# Reshaping a nanobody against coiled-coil domain-containing protein 167

The target, coiled-coil domain-containing protein 167 isoform X3 from Neognathae: MGRRREGLSVAREIDGLEEKLAHCRQSLEEVDLKLRGEKLSPEGRKSLERERNLLMTKADSYGMLLACLQAPVDQCVNSLTAL

The starting binder, a nanobody of 126 residues: QVQLVESGGGSVQAGGSLRLSCAASGNSFRIYYMGWFRQAPGKEREGVAALNTVSGLTYYADSVKGRFTVSLDNAKNTVYLQMNSLKPEDTALYYCAALALVYDDDDDGEIPRHYWGQGTQVTVSA

A model of the two together, with the target as the first chain:
């Protein structure tokens, strides 16, 4: 019975991050619907576009983190260097 | 906010050793990757050594394998870079970087971000 704590910790971290990403994508879908199907003032549109940009950035960041946690370490380091 | 502070840089002769430290501080954060990058004048920044803090897996650039060792003190949120058998080609500004999540109680503060230190100079004389 080798050490399994790190394996369980990785799985729990990944599950938690996937849940956060899913919620972020759901929020993004809701914002996109408001932008497409609602009557908007110029101020309302600008506000929703800012929110969309923040949610897109958040989703990209969680996606990158998830990819790093599930990939060989050298791939994550190369991504950090490029960014 | 996470702040990364490097220390331990300096000048040594070829064949010498240095130990760099990078301390992370802040309120309610989780670091997932922590590592060392370097940039020599006129060159692009390159990854040197890194550690996945969840799995414990490490990475080393080919040019430093066998000479450099990265390690982590979880209790202090500090990563170390032990540099042995230093060469003039190792001369560079060494940066600590981390991929971290800050757990703010309020929304939008939970975005994974890259944090960078200001760098510590390592100079290796022939």
């Amino acid at each position: 019975m080798g050490r399994r704590r790190e394996g369980l910790s990785v799985a729990r971290e990944i599950d938690g991050l996937e849940e956060k990403l899913a919620h972020c994508r759901q929020s993004l879908e809701e914002v996109d619907l408001k932008l497409r199907g609602e009557k908007l003032s110029p101020e309302g549109r600008k506000s929703l576009e800012r929110e969309r940009n923040l949610l897109m950035t958040k989703a990209d960041s969680y996606g990158m983190l998830l990819a790093c946690l599930q990939a060989p370490v050298d791939q994550c380091v190369n991504s950090l260097t490029a960014l | 906010q996470v702040q990364l502070v490097e220390s331990g840089g300096g000048s040594v002769q070829a064949g010498g050793s240095l130990r760099l430290s990078c301390a992370a501080s802040g309120n309610s954060f989780r670091i997932y990757y922590m590592g060392w990058f370097r940039q020599a004048p006129g060159k692009e920044r390159e990854g040197v050594a890194a550690l996945n803090t969840v799995s414990g897996l490490t990475y080393y650039a080919d040019s430093v394998k066998g000479r450099f060792t990265v390690s982590l003190d979880n209790a202090k949120n500090t990563v170390y870079l032990q540099m042995n058998s230093l060469k003039p080609e190792d001369t560079a500004l060494y940066y600590c970087a981390a991929l971290a999540l800050v757990y703010d109680d309020d929304d939008d503060g939970e975005i994974p971000r890259h944090y960078w230190g200001q760098g510590t100079q390592v100079t290796v004389s022939a």

The site is mostly helical. Target L65, C68, L69, V73, C76, V77 and L80 offer a hydrophobic surface, while target E13 and K20 form salt bridges with binder R30 and E110, respectively. All three binding loops (CDR1, CDR2 and CDR3) take part, along with the binder's framework residue F37. Numbering runs sequentially along each chain and follows no antibody scheme.

Nothing here is measured: structures and outcomes alike are computed predictions. Each trial makes one or more swaps in the template, the best binder so far, and is compared with it.

## The loops around target E13, K20 and C68

Trial 1 tests G to I at position 109, and the predicted verdict is a loss. Binder G109, in CDR3, has no steady target contact, and the variant cannot be placed with confidence, so contacts do not explain the result. The template stays.

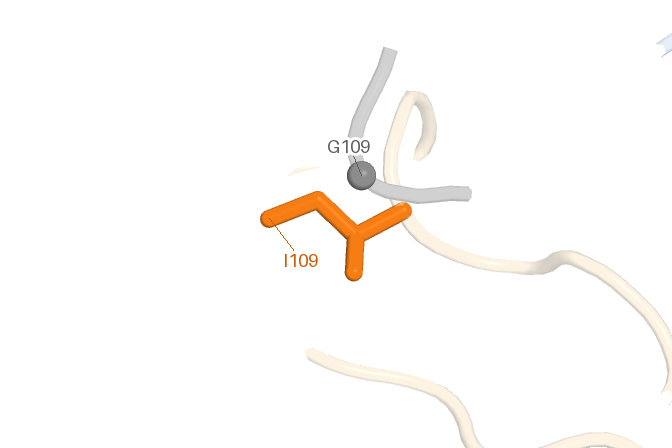
G to I at position 109, with no target residue near enough to draw; close-ups show old side chains in gray, new ones in orange and target residues in blue. In every panel, a dashed line is a polar contact in that particular model; only those that persist from model to model count as bonds in the text.

Trial 2 pairs Y to N at position 32 with L to R at position 57, and predicted engagement falls below the template's. Binder Y32 hydrogen-bonds to target E13 and lies against L17, L65 and L69, whereas binder L57 only grazes target V73. A short amide seems a poor substitute for that ring, but the variant has no reliable placement and neither swap is isolated. Both are dropped.

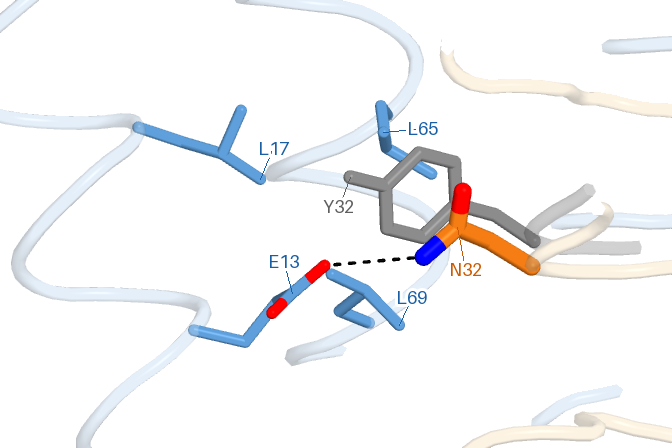
Y to N at position 32, with target E13, L17, L65 and L69.

Given E to R at position 110 in trial 3, the model expects diminished binding. Binder E110 has a salt bridge to target K20 and a backbone hydrogen bond with target Y62. Arginine reverses the charge facing that lysine, so repulsion is a plausible cause, although its location is uncertain. The glutamate stays.

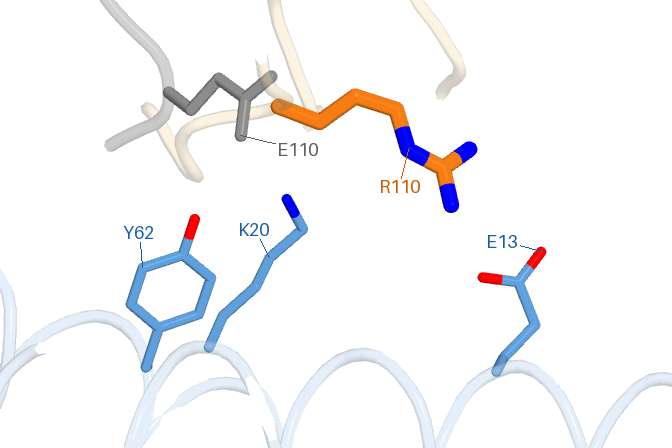
E to R at position 110, laid onto the template's pose, with target E13, K20 and Y62.

Trial 4 combines Y to W at position 33, S to F at position 55 and L to M at position 101, which in silico should lower affinity. Binder Y33 rests on target C68, V73 and C76, binder S55 brushes target E6 and V10, and binder L101 meets target Y62. With no dependable structure for the variant, the cause remains open, and all three swaps are discarded.

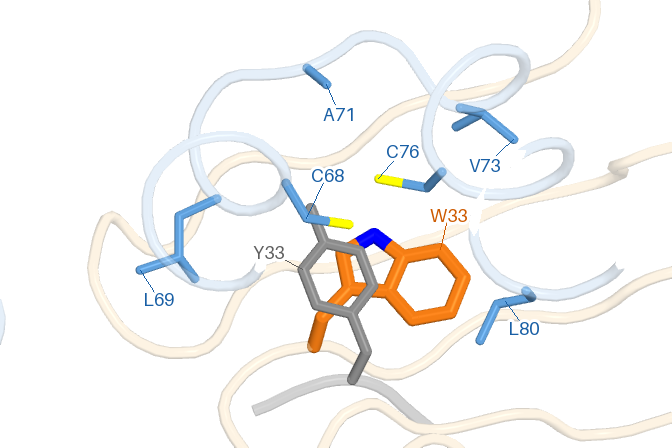
Y to W at position 33, with target C68, L69, A71, V73, C76 and L80.

## The helix around target S61 and its flanks

Judged against the template, trial 5, D to L at position 107 with P to L at position 112, improves predicted binding. Binder D107 has no steady partner, but L107 reaches target L54 and K58. Binder P112 sits on target S61, Y62 and L65; its replacement trades Y62 for M64 and adds a backbone hydrogen bond with S61.

Leucine offers nonpolar surface at both positions and, unlike proline, has a backbone NH, so either swap could help. Nearby contacts shift, and binder E110 loses its backbone bond with target Y62. This variant becomes the template.

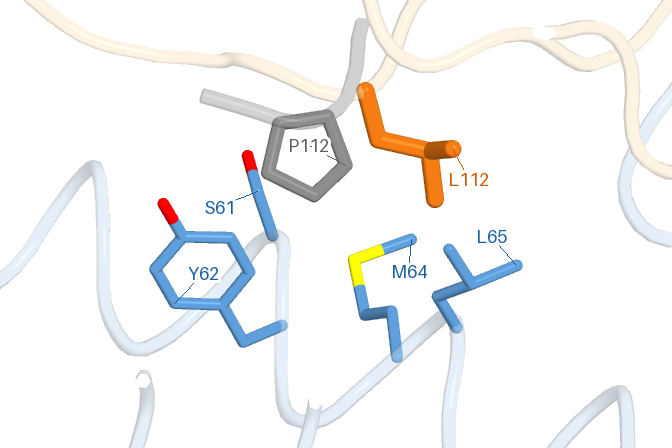
P to L at position 112, with target S61, Y62, M64 and L65.

In trial 6, Y to T at position 33 with H to L at position 114 greatly weakens predicted affinity. Binder Y33 hydrogen-bonds to the backbone of target C68 and touches C68 and C76. Binder H114 bonds to the backbone of target S79 and touches L80 and L83. Removing both rings may unsettle the fit, though the new residues cannot be located reliably. Neither is kept.

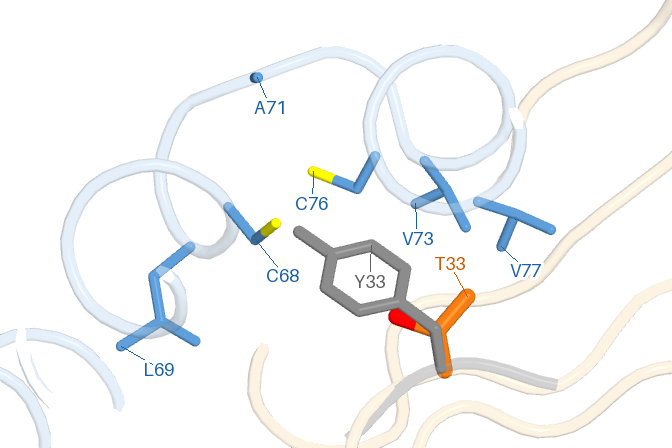
Y to T at position 33, with target C68, L69, A71, V73, C76 and V77.

Trial 7 tests V to A at position 54, Y to F at position 59 and L to T at position 99, and the computed verdict is a loss. Binder V54 presses on target V10 and E13, which alanine only skims. Binder F59 keeps target D74 and exchanges V73 for V77, while binder T99 still meets target L80. Binder Y32 also stops packing against target E13. Thinner coverage around E13 may contribute, and the template stands.

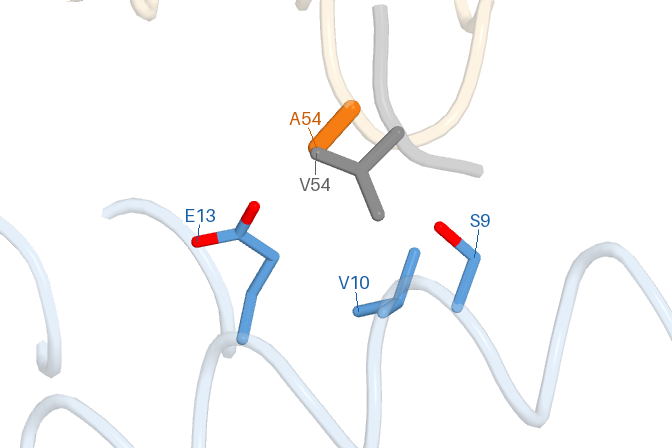
V to A at position 54, with target S9, V10 and E13.

Trial 8 makes E to S at position 110 and I to V at position 111, and the modelled effect is reduced engagement. Binder S110 loses the salt bridge to target K20 and the hydrogen bond to Y62. Binder V111 hardly reaches target T57, where isoleucine packs. The missing charge is a likely factor, in line with trial 3, but the swaps are not separated. The pair is set aside.

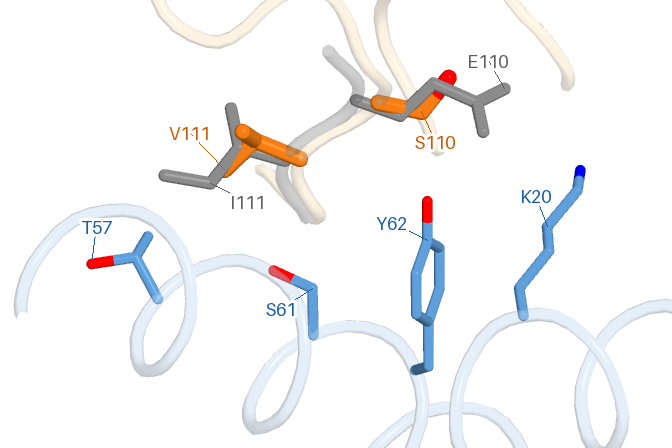
E to S at position 110 and I to V at position 111, with target K20, T57, S61 and Y62.

## The turn at target A71 and the helices on either side

Given N to R at position 52 in trial 9, the model expects improved binding. Binder N52, in CDR2, only brushes target L69 and V73. Arginine lies against L69 and hydrogen-bonds to the backbone of target A71. This lone swap earns the credit, probably because its long chain packs while its tip reaches a backbone carbonyl in the target's loop. R52 joins the template.

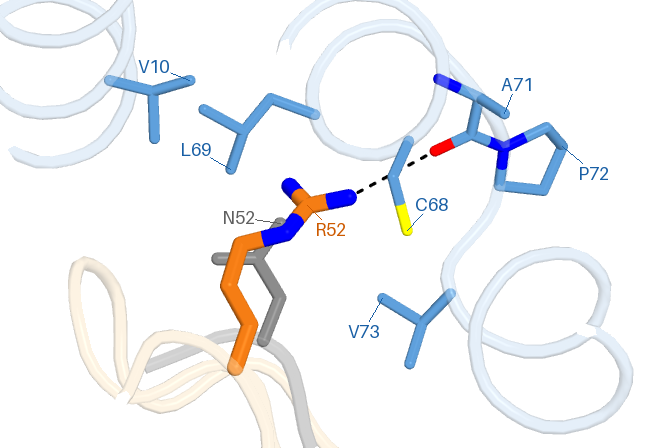
N to R at position 52, with target V10, C68, L69, A71, P72 and V73.

Trial 10 brings L to T at position 107, L to M at position 112 and H to V at position 114, which in silico should lower affinity. Binder M112 retains leucine's partners, binder T107 adds target K58 to L54, and binder V114 adds target L80 to L83. These contacts do not account for the decline: touching more residues need not mean fitting better. The template is unchanged.

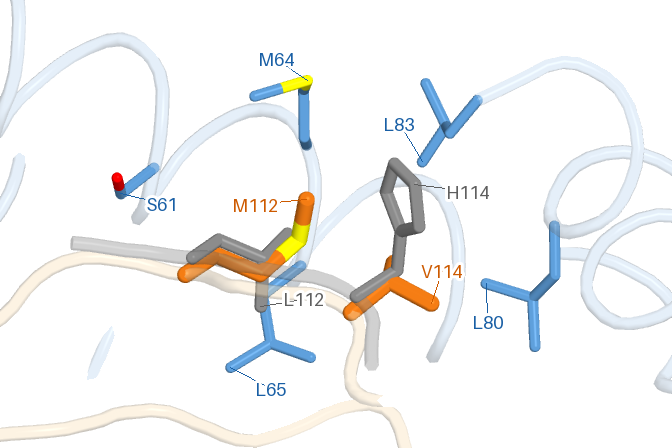
L to M at position 112 and H to V at position 114, with target S61, M64, L65, L80 and L83.

Against the template, trial 11, Y to K at position 33 with D to N at position 108, sharply diminishes predicted binding. Binder Y33 bonds to the backbone of target C68 and nestles among C68, L69 and C76; lysine merely grazes target C68 and L83. Binder position 108 skims target K58 either way. A charge on this hydrophobic patch is the likelier cause, though that is an inference. Both swaps are dropped.

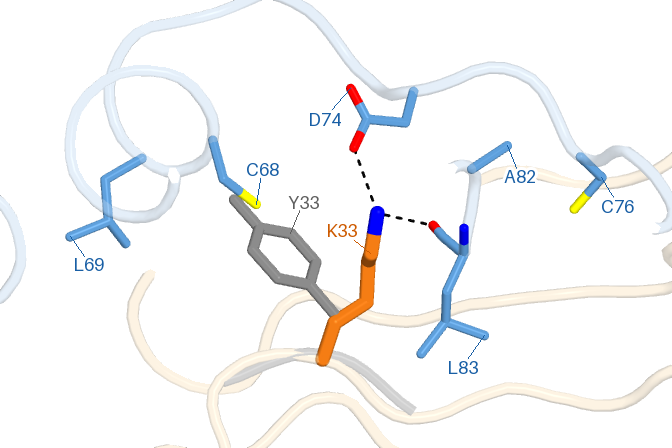
Y to K at position 33, with target C68, L69, D74, C76, A82 and L83.

## The edges at target V10, L54 and L83

In trial 12, S to E at position 55, G to I at position 109 and H to S at position 114 together improve predicted affinity. Binder E55 settles onto target V10, which serine only brushes. Binder I109 covers target L54, T57 and K58, where glycine scarcely reaches K58. Binder S114 keeps histidine's contact with target L83 and adds a hydrogen bond to its backbone.

All three enter the template. The same isoleucine loses on its own in trial 1, so either the altered CDR3 now accommodates it or its companions outweigh its cost.

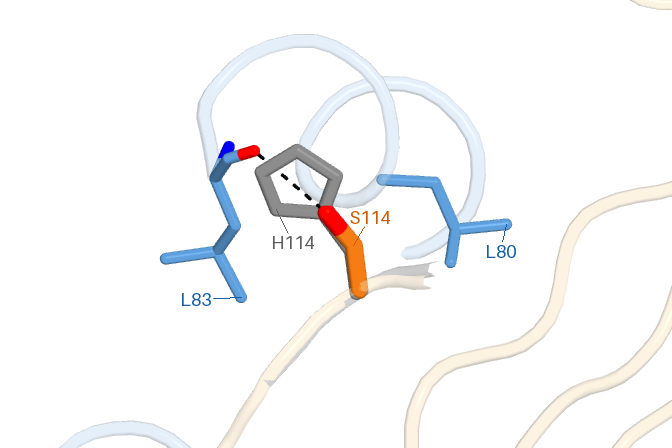
H to S at position 114, with target L80 and L83.

Trial 13 tests L to Y at position 99 with L to F at position 107, and the predicted verdict is a large loss. Binder Y99 adds target C68 and C76 to L80 and L83, while binder F107 stays on target L54. Elsewhere, binder R52 loses its bond to target A71, and binder L101 and L112 leave target Y62 and L83, respectively. The rings may disturb their neighbors, and neither is kept.

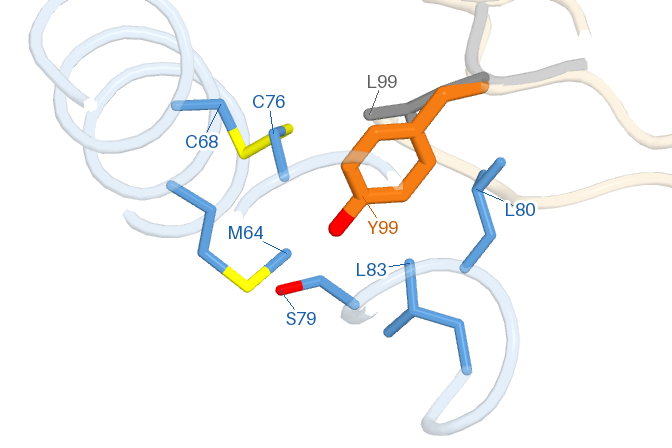
L to Y at position 99, with target M64, C68, C76, S79, L80 and L83.

## The face from target Y62 to L80

Trial 14 makes T to K at position 58, and modelled engagement is comparable to the template's. Either side chain at this binder position only grazes target V73, which may explain the indifference. Other contacts come and go with no clear net effect, and the template keeps its threonine.

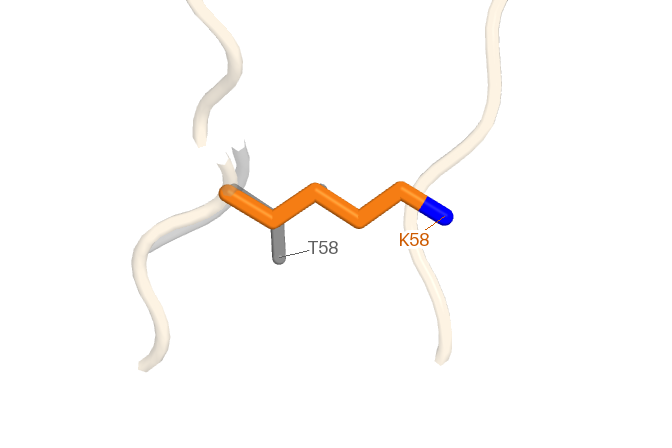
T to K at position 58, with no target residue near enough to draw.

Given E to T at position 55, E to D at position 110 and L to V at position 112 in trial 15, the model expects greatly diminished binding. Binder T55 touches target E6 as well as V10, but binder V112 no longer reaches target L83. Binder D110 loses the salt bridge to target K20 and the hydrogen bond to Y62. Aspartate is one carbon shorter than glutamate, suggesting that reach matters alongside charge, though no swap is isolated. The template stands.

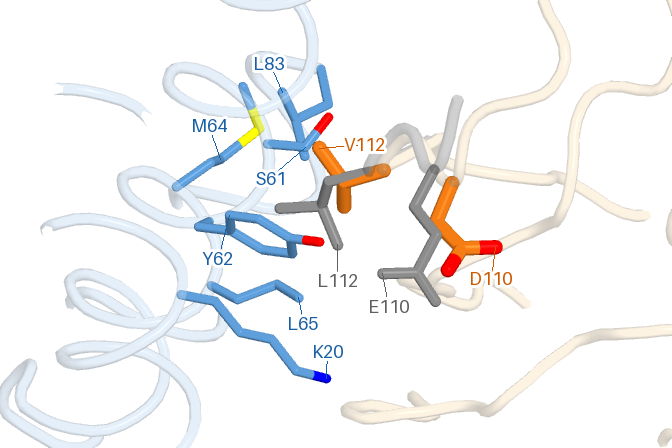
L to V at position 112 and E to D at position 110, with target K20, S61, Y62, M64, L65 and L83.

Judged against the template, trial 16, Y to L at position 33, L to A at position 57 and I to V at position 111, improves predicted binding. Binder L33 gives up tyrosine's bond to the target C68 backbone and shifts from target C68, V73 and C76 to C76, V77 and L80. Binder A57 and V111 retain target V73 and T57, respectively.

Binder R52 gains packing against target V73, and binder A97 replaces L99 against target L80. Leucine may suit this nonpolar patch, but the gain belongs to the three swaps together, and all are carried forward.

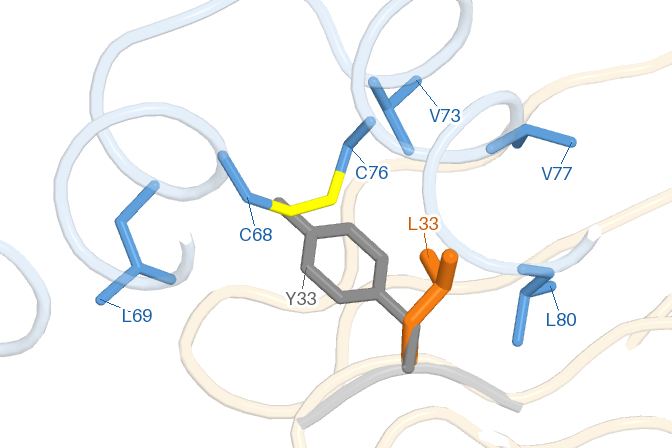
Y to L at position 33, with target C68, L69, V73, C76, V77 and L80.

In trial 17, L to Q at position 99 with L to V at position 107 weakens predicted affinity. Binder L99 leans on target S79; glutamine hydrogen-bonds to it and touches target L83. Binder V107 keeps target L54. Meanwhile, binder S114 loses its bond to the L83 backbone, so the new polar contact may come at the expense of an old one. Neither swap is kept.

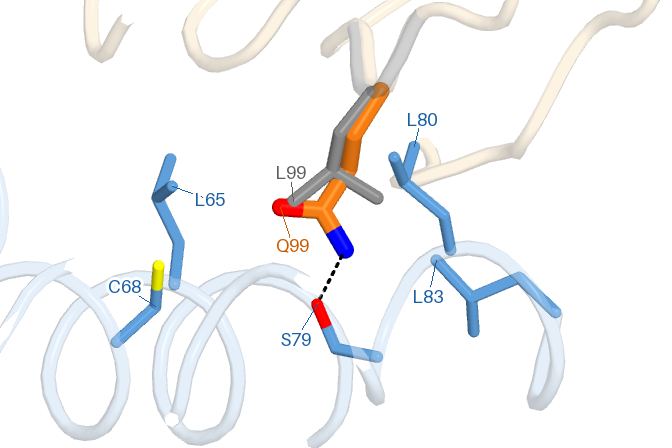
L to Q at position 99, with target L65, C68, S79, L80 and L83.

## The whole interface

The best design comes from trial 16, with a confidently modelled interface and far better predicted binding than the start. Its new residues are L33, R52, E55, A57, L107, I109, V111, L112 and S114.

Its sequence: QVQLVESGGGSVQAGGSLRLSCAASGNSFRIYLMGWFRQAPGKEREGVAALRTVEGATYYADSVKGRFTVSLDNAKNTVYLQMNSLKPEDTALYYCAALALVYDDDLDIEVLRSYWGQGTQVTVSA

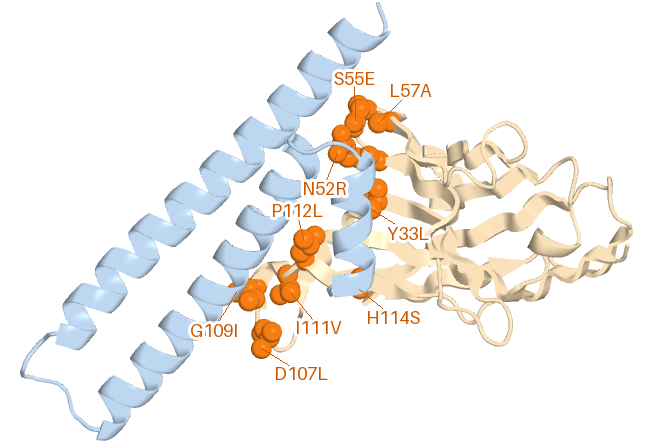
The final complex, with the target in pale blue, the binder in pale orange and side chains that differ from the start as orange spheres.

The predictions favor broad nonpolar coverage of the target's helices. Binder L33, F37, A97 and W116 gather around target L80, binder L112 lies on target M64 and L65, and binder L107, I109 and V111 cover target L54, T57 and K58 between them. Aliphatic side chains seem to suit the changed positions here, although each arrives with other swaps.

They also favor polar groups with suitable reach. Binder R30 and Y32 hold target E13, with binder V54 packed alongside. Glutamate at position 110 spans target K20 and Y62, and serine at position 114 bonds to the backbone near the target's end. Arginine at position 52, the only gain isolated by a single swap, reaches the target's backbone at A71.

The predictions argue against reversing, removing or shortening the acid at binder position 110. With less certainty, because the swaps come in groups, they discourage lysine, threonine or tryptophan at position 33, smaller residues at positions 32 and 54, and the tested replacements for leucine at positions 99, 107 and 112. Overall, they favor close hydrophobic packing that leaves the salt bridges to target E13 and K20 intact.